The target is a gp16 family protein from Enterobacteriaceae, possibly a single domain of it, and the binder is a 114-residue nanobody.

Target sequence: MRANTIKLIHVARRSLGLDDETYRSMLASVVPGKSSCRDMSDAQLNKVLETMKTRGFSPVPRPKPVVPAGIAGKIRTIWTVMHRQGFVTRNDDAAIDAYVRRITRLRNGGEGVAKLVWLRDDHAMAVLETLKKWHMRCMLEHLPGNGLKPTYERTCERYQQLQSK

Starting nanobody: QVQLVESGGGLVQAGGSLRLSCAASGSIGGSAGSGWYRQAPGKQRELVAAILNDGSTNYADSVKGRFTLSRDNAKNTVYLQMNSLKPEDTAVYYCNVVSEDEYWGQGTQVTVSS

Co-folded model of the target and the binder:
């Protein structure tokens, strides 16, 4: 019970990306005067865990993510290109994760998927296709029509040529 | 900044119909998706219907077959046609648009009397 709750709190710390200073400040804000799980009662530990859940932690089995070469990697690459092109204002994990959560919330009606690296293949493909269509529309607003049905790849090529010297 | 304006709410008898509209005051052309949420007194806000850029839709089970979401890109407007209304559909309905940011309307009251 206690050991499992502490294990979940450390899983949540890593999942939420909290550095040591932020983590200890969060502990002290939930349980005034305490900045370590070692000093907490079982009830206090449960309160910490519930607080972390309200901030987006989900205690489900997770893969050990690095930025994968698959669909999640493609999503991040497109986001970085959109940021360089000025179509999005932020290029950090929090911005991409917020977008992923909003799209998946619309798809499933619940809380959505809080992080890019947690997307399963079917959700990941759907988010990728939605992002590509969004990116293509942004670029097409700056391109003259050419009488052909646009494809994402050709639109990217045309836009890059517009941006080049 | 985009502002969303809902209209079409009101009081209707059970079995009746309403059509909600959500018009953007600015461009929403770069959005990834849009939809409608509702919140009844004492309940959490819930998704009613959504449409994404890939054309996919999602409807809450409680409204499937009765509500239809549509979008008019030329008018930057999203519609919710609500048929066969029930007292349980009574709520404030909110338009939602998703892009890099998230935009919400002010809400429109729908009241279904028995």
């Amino acid at each position: 019970m206690r050991a499992n709750t502490i294990k979940l709190i450390h899983v949540a710390r890593r999942s939420l990306g909290l550095d040591d200073e932020t983590y200890r400040s969060m502990l002290a804000s939930v349980v005034p005067g305490k900045s370590s799980c070692r000093d907490m009662s079982d009830a206090q530990l449960n309160k910490v865990l519930e607080t972390m859940k309200t901030r987006g932690f989900s205690p489900v089995p997770r893969p050990k993510p690095v930025v994968p070469a698959g669909i999640a990697g493609k999503i991040r690459t497109i986001w970085t290109v959109m940021h360089r092109q000025g179509f999005v204002t932020r290029n950090d994990d929090a911005a991409i994760d917020a977008y992923v959560r909003r799209i998946t919330r619309l798809r499933n009606g619940g809380e959505g998927v809080a992080k890019l690296v947690w997307l399963r293949d079917d959700h990941a493909m759907a988010v990728l296709e939605t992002l590509k269509k969004w990116h293509m529309r942004c670029m097409l607003e700056h391109l003259p029509g050419n009488g052909l049905k646009p494809t994402y790849e050709r639109t990217c090529e045309r836009y890059q040529q517009l941006q080049s010297k | 900044q985009v502002q969303l304006v809902e209209s079409g709410g009101g009081l209707v008898q059970a079995g009746g119909s309403l059509r909600l509209s959500c018009a953007a005051s600015g461009s929403i052309g770069g959005s990834a998706g849009s939809g409608w949420y509702r919140q009844a007194p004492g309940k959490q806000r819930e998704l009613v219907a959504a449409i994404l850029n890939d054309g996919s839709t999602n409807y809450a089970d409680s409204v499937k077959g009765r509500f239809t979401l549509s979008r008019d890109n030329a008018k930057n407007t999203v519609y919710l046609q609500m048929n066969s209304l029930k007292p349980e559909d009574t709520a404030v309905y909110y338009c939602n648009v998703v892009s890099e940011d998230e935009y919400w309307g002010q809400g429109t009251q729908v009241t279904v009397s028995s």

The site is mostly helical. It combines the target's nonpolar Ile103 and Leu106, aromatic Trp79, Tyr99 and Trp134, and basic Arg102, Arg105, Arg107, Lys133 and Arg137, alongside a loop from Phe87 to Arg90. Numbering runs sequentially along each chain, without an antibody scheme. All structures and binding outcomes here come from computation, and none has been measured. Each mutant is compared with the parent sequence, meaning the best design up to that point.

## Mutant 1

The p.Ala32Val/p.Asp101Arg mutant is predicted to stabilize the complex. In CDR1, valine keeps alanine's contacts with the target's Tyr99 and Ile103 and also reaches Trp134, plausibly filling this nonpolar patch better. Binder position 101 remains peripheral, while Asn53 gains a hydrogen bond to the target's Thr130 backbone. Neither replacement can be credited alone, and both enter the parent sequence.

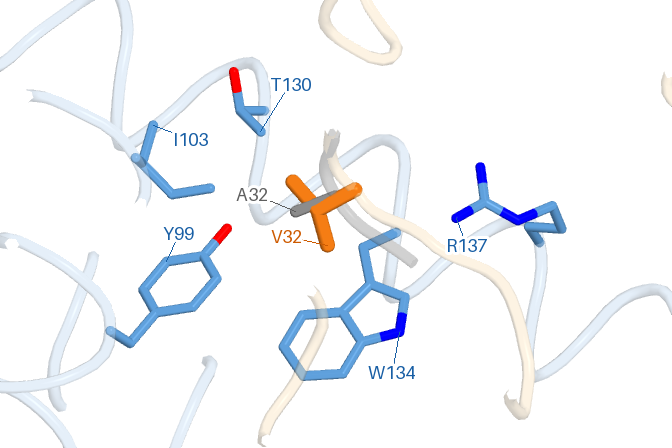
Replacement p.Ala32Val near target Tyr99, Ile103 and Trp134, with the old side chain gray, the new one orange and target residues blue. Here and below, any dashes link polar atoms that lie close in one sampled model; a bond that most other predictions lack is treated as absent in the text.

## Mutant 2

With p.Ser31Ala/p.Glu100Arg, the prediction is strong destabilization. In CDR3, Glu100 lies against the target's Trp79, Val88, Thr89 and Trp134, hydrogen-bonding to the Thr89 side chain and the backbones of Thr89 and Arg90. Arginine holds none of these contacts, probably because it cannot accept hydrogen bonds as a carboxylate does. Binder residue 31 also loses its backbone bond to target Arg137, and the nanobody shifts.

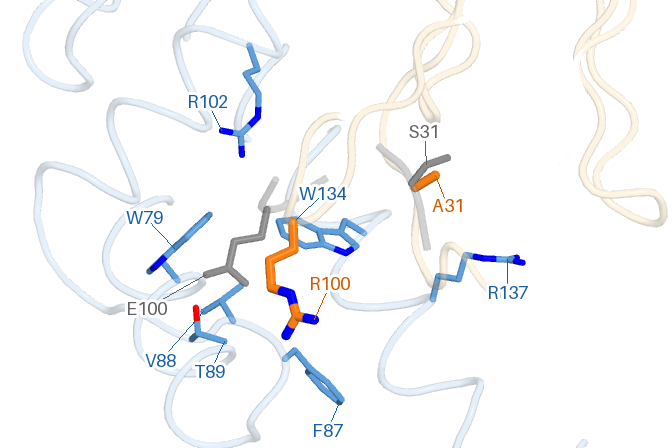
Replacements p.Ser31Ala/p.Glu100Arg with target Trp79, Val88, Thr89 and Arg137.

## Mutant 3

The pair p.Asn53Lys/p.Glu102Asp is predicted to destabilize the complex greatly. Lysine gives up Asn53's hydrogen bond to target Thr130 and instead lies against Arg137, a like charge. The binder's Asp102 preserves the salt bridge to target Arg105, so suspicion falls mainly on the lysine.

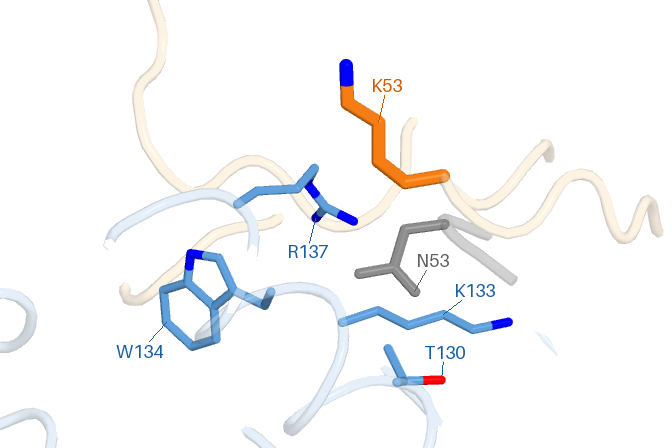
Replacement p.Asn53Lys with target Thr130, Lys133 and Arg137.

## Mutant 4

Marked destabilization is predicted for p.Leu52Tyr/p.Asn53Pro. In the parent, CDR2's Leu52 nestles against the target's Ile103, Leu106 and Arg107. Tyrosine may fit poorly there, and proline lacks the amide that bonds to target Thr130. The mutant cannot be placed reliably, so these explanations rest on the parent's contacts.

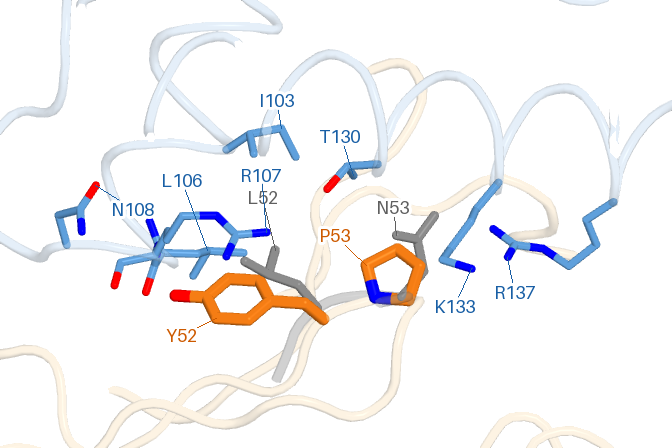
Replacements p.Leu52Tyr/p.Asn53Pro laid onto the parent's pose, with target Ile103, Leu106, Arg107 and Thr130.

## Mutant 5

Introducing p.Ser56Asp/p.Asn58Ile is expected to destabilize the complex severely. The parent's Ser56 hydrogen-bonds to target Arg107, and its Asn58 to the backbones of Leu106 and Arg107. Isoleucine has no polar group for that job, a likely cost, although the mutant's position is too uncertain to show new contacts.

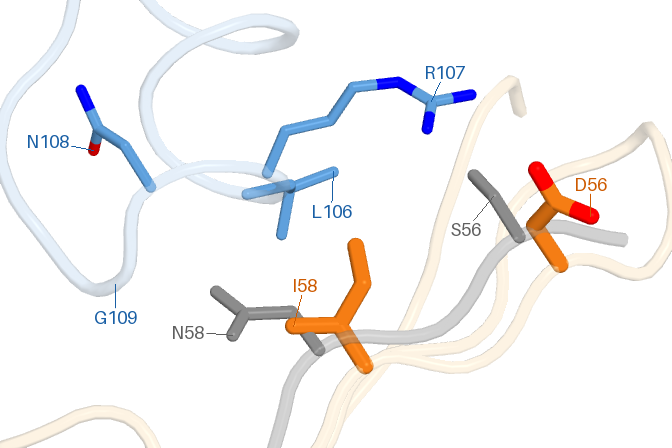
Replacements p.Ser56Asp/p.Asn58Ile near target Leu106 and Arg107.

## Mutant 6

For p.Gly33Tyr/p.Glu100Leu, the model predicts a large loss of stability. No trustworthy arrangement emerges. Leucine cannot make Glu100's side-chain hydrogen bonds to the target loop, while tyrosine adds a ring where Gly33 only grazes target Leu106. Either could contribute.

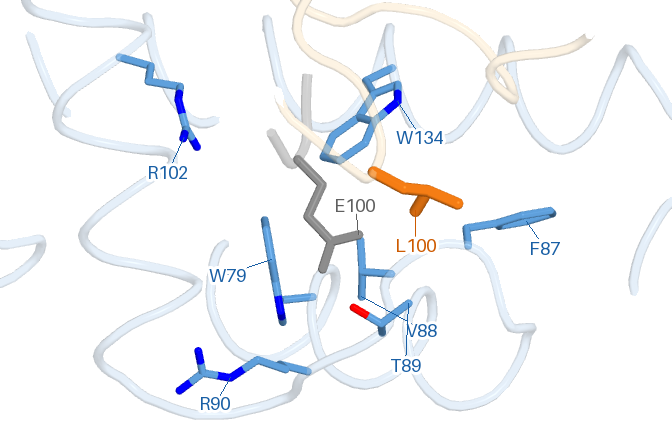
Replacement p.Glu100Leu with target Trp79, Val88, Thr89 and Arg90.

## Mutant 7

The p.Val32Leu/p.Arg101Met mutant is predicted to be much less stable in complex. Leucine retains valine's target partners and adds Thr130, but the binder's Leu52 loses touch with target Leu106. Methionine drops Arg101's faint contacts. The larger residue at 32 might nudge CDR2 out of place, though the contacts do not readily explain so large an effect.

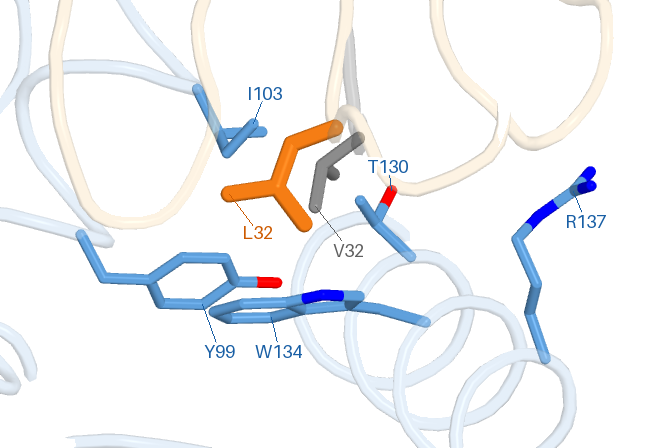
Replacement p.Val32Leu among target Tyr99, Ile103, Thr130 and Trp134.

## Mutant 8

Together, p.Asp54Pro/p.Asn58Asp are predicted to destabilize the complex heavily. The binding geometry is left unresolved. Proline removes the carboxylate with which Asp54 forms a salt bridge to target Arg107. Aspartate at 58 keeps asparagine's shape but cannot donate hydrogen bonds, which may matter beside the target's backbone carbonyls.

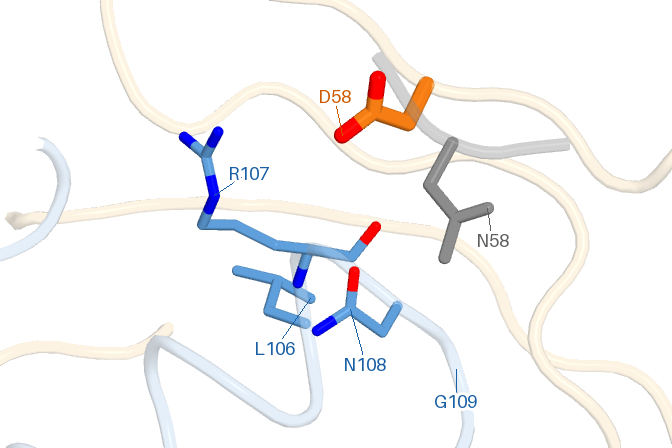
Replacement p.Asn58Asp beside target Leu106 and Arg107.

## Mutant 9

A steep fall in stability is predicted for p.Asn58Lys/p.Ser99Phe. Lysine still touches target Arg107 but makes neither of Asn58's backbone bonds, so a donor alone seems insufficient. The binder's Phe99 only brushes target Ile103, while neighboring Glu100 loses its contact with Trp79 and its bond to Arg90. Both CDR2 and CDR3 are disturbed.

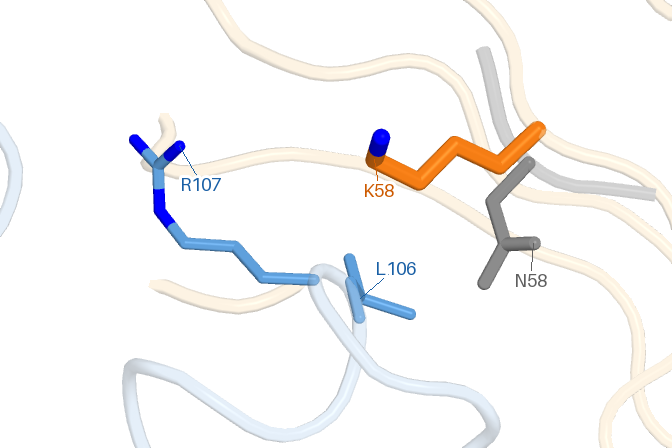
Replacement p.Asn58Lys with target Leu106 and Arg107, the old binder laid onto the new pose.

## Mutant 10

The combination p.Ser31Tyr/p.Asn58Ser is predicted to destabilize the complex substantially. Serine appears too short to reproduce Asn58's bonds and merely skims the target's Leu106 and Arg107. Tyr31 rests against target Arg137 in place of a backbone hydrogen bond, and the binder's Arg71 comes close to that same positive charge.

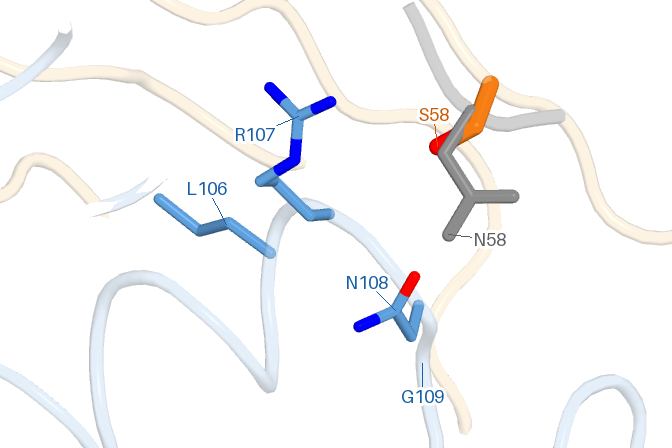
Replacement p.Asn58Ser near target Leu106 and Arg107.

## Mutant 11

With p.Leu52His/p.Glu102Asp, the complex is predicted to be far less stable. The model finds no dependable placement. Since the binder's Asp102 keeps its salt bridge in mutant 3, histidine is the likelier cause, putting a polar ring against the target's nonpolar Ile103 and Leu106.

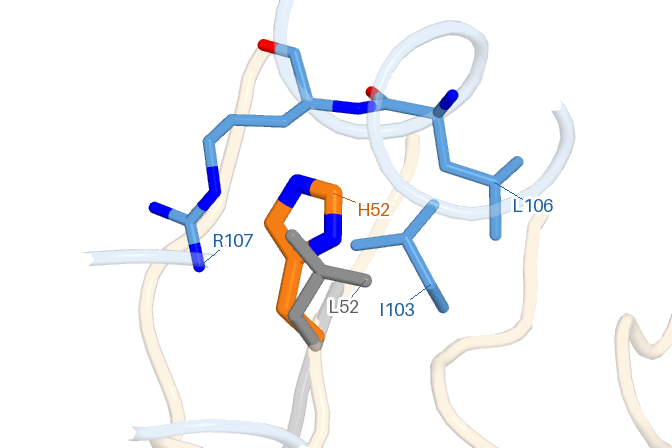
Replacement p.Leu52His laid onto the parent's pose, with target Ile103, Leu106 and Arg107.

## Mutant 12

The pair p.Val32Pro/p.Ser56Gly is predicted to stabilize the complex. Proline stays against the target's Tyr99 and Trp134 but leaves Ile103, and glycine surrenders serine's hydrogen bond to Arg107. Target Trp134 gains the binder's Ser99 as a partner while losing Gly30 and Glu100. These contacts do not account for the gain, though proline may stiffen CDR1 in a useful shape. Both replacements join the parent sequence.

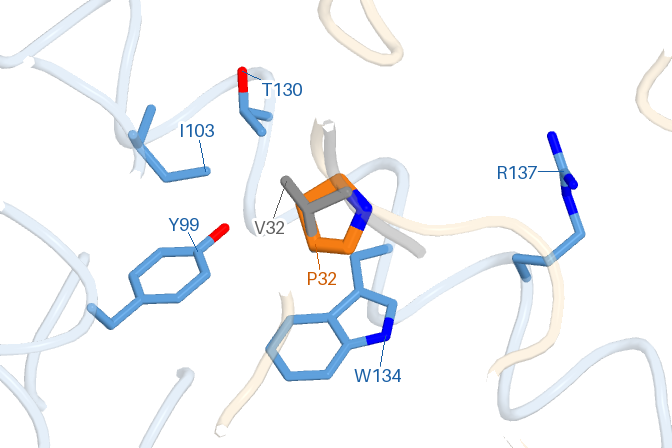
Replacement p.Val32Pro with target Tyr99, Ile103 and Trp134.

## Mutant 13

Predicted stability is essentially unchanged by p.Asp54Asn/p.Arg101Lys. Asparagine trades the salt bridge to target Arg107 for a hydrogen bond to Glu129 and contact with Thr130, which may compensate. Lysine, like arginine, only grazes target Arg102. The parent sequence is kept.

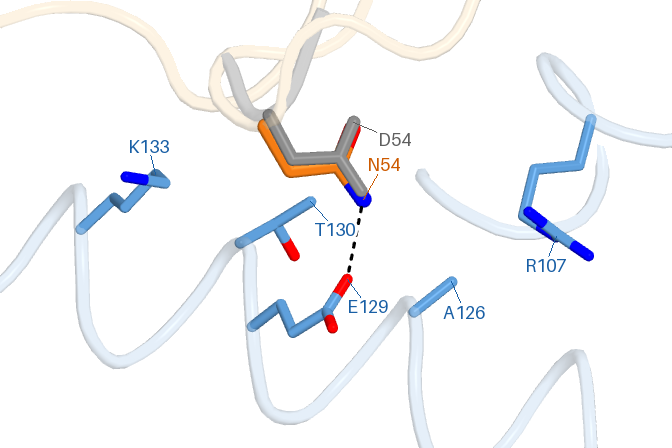
Replacement p.Asp54Asn with target Arg107, Glu129, Thr130 and Lys133.

## Mutant 14

The p.Gly29Pro/p.Ser99Thr mutant is predicted to leave stability about the same. Proline adds contact with the target's Cys138 and Glu141, while threonine stays against Trp134 but loses Ser99's backbone bond to target Arg102. The changes may be minor or may cancel, and neither is carried forward.

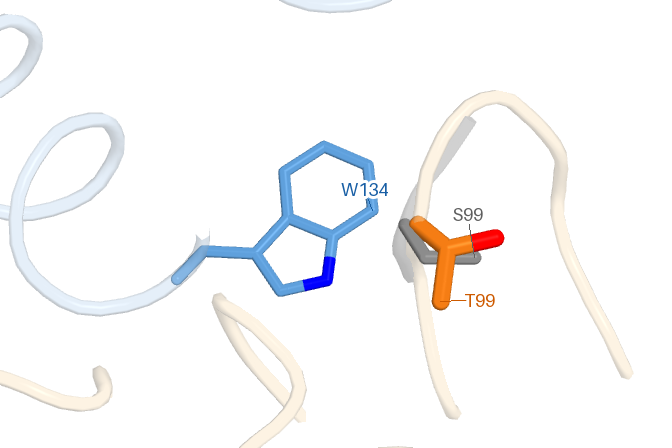
Replacement p.Ser99Thr beside target Trp134.

## Mutant 15

Pronounced destabilization is predicted for p.Pro32Ala/p.Leu52Phe. Alanine regains target Ile103 but loses Trp134. Phenylalanine keeps the target's Leu106 and Arg107 but misses Ile103, and the binder's Arg71 approaches target Arg137. Undoing the proline may contribute, as may a flat ring that fits less well than leucine.

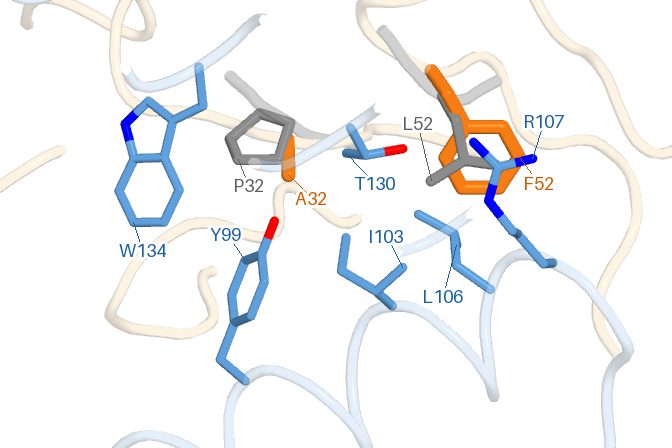
Replacements p.Pro32Ala/p.Leu52Phe with target Tyr99, Ile103, Leu106 and Trp134.

## Mutant 16

Introducing p.Leu52Met/p.Glu100Ile is predicted to destabilize the complex. Flexible methionine keeps all of leucine's target partners. Isoleucine retains contact with target Val88 and a backbone bond to Arg102, but loses Trp79 and the hydrogen bonds to Thr89 and Arg90, making it the more probable cause.

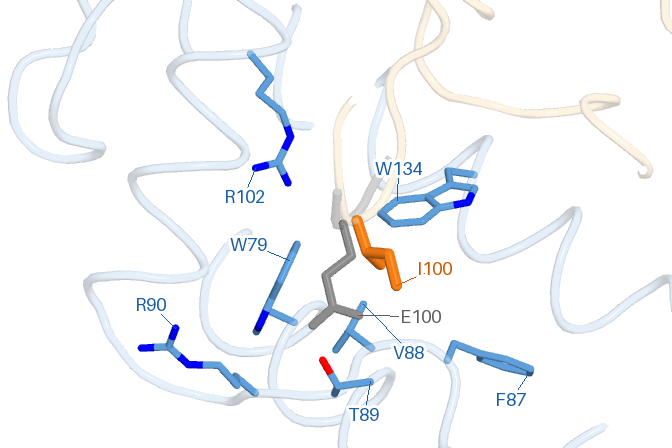
Replacement p.Glu100Ile with target Trp79, Val88, Thr89 and Arg90.

## What the target favors

The best design overall is mutant 12, which differs from the start by p.Ala32Pro/p.Ser56Gly/p.Asp101Arg. Its complex is modelled with confidence and is predicted to be far more stable than the starting one.

Final nanobody: QVQLVESGGGLVQAGGSLRLSCAASGSIGGSPGSGWYRQAPGKQRELVAAILNDGGTNYADSVKGRFTLSRDNAKNTVYLQMNSLKPEDTAVYYCNVVSEREYWGQGTQVTVSS

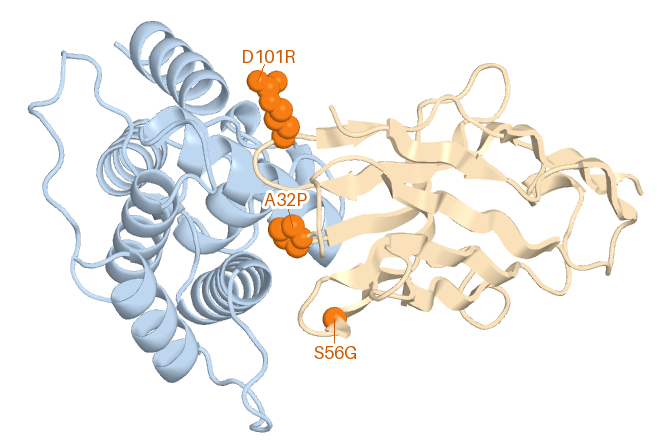
The final complex, with the target pale blue, the binder pale orange and side chains that differ from the start as orange spheres.

Every mutant carries two replacements, so preferences at single positions are inferences. The predictions favor two polar anchors on the binder: Glu100 bonding to the target's Thr89–Arg90 loop, and Asn58 bonding to the backbone of Leu106 and Arg107. Between them, they favor an aliphatic side chain at 52 over target Ile103 and Leu106, with the binder's Leu47, Ala50 and Val98 also covering Leu106. Position 32 does best with compact proline or valine against target Tyr99 and Trp134.

Around this core, the favored designs keep Asn53 bonded to target Thr130 and an acid at binder position 102 facing Arg105. Position 54 appears to accept aspartate or asparagine, and Ser56's hydrogen bond seems dispensable. The predictions argue against replacing either anchor, against aromatic rings at 52, and against bringing positive charge close to the target's Arg137.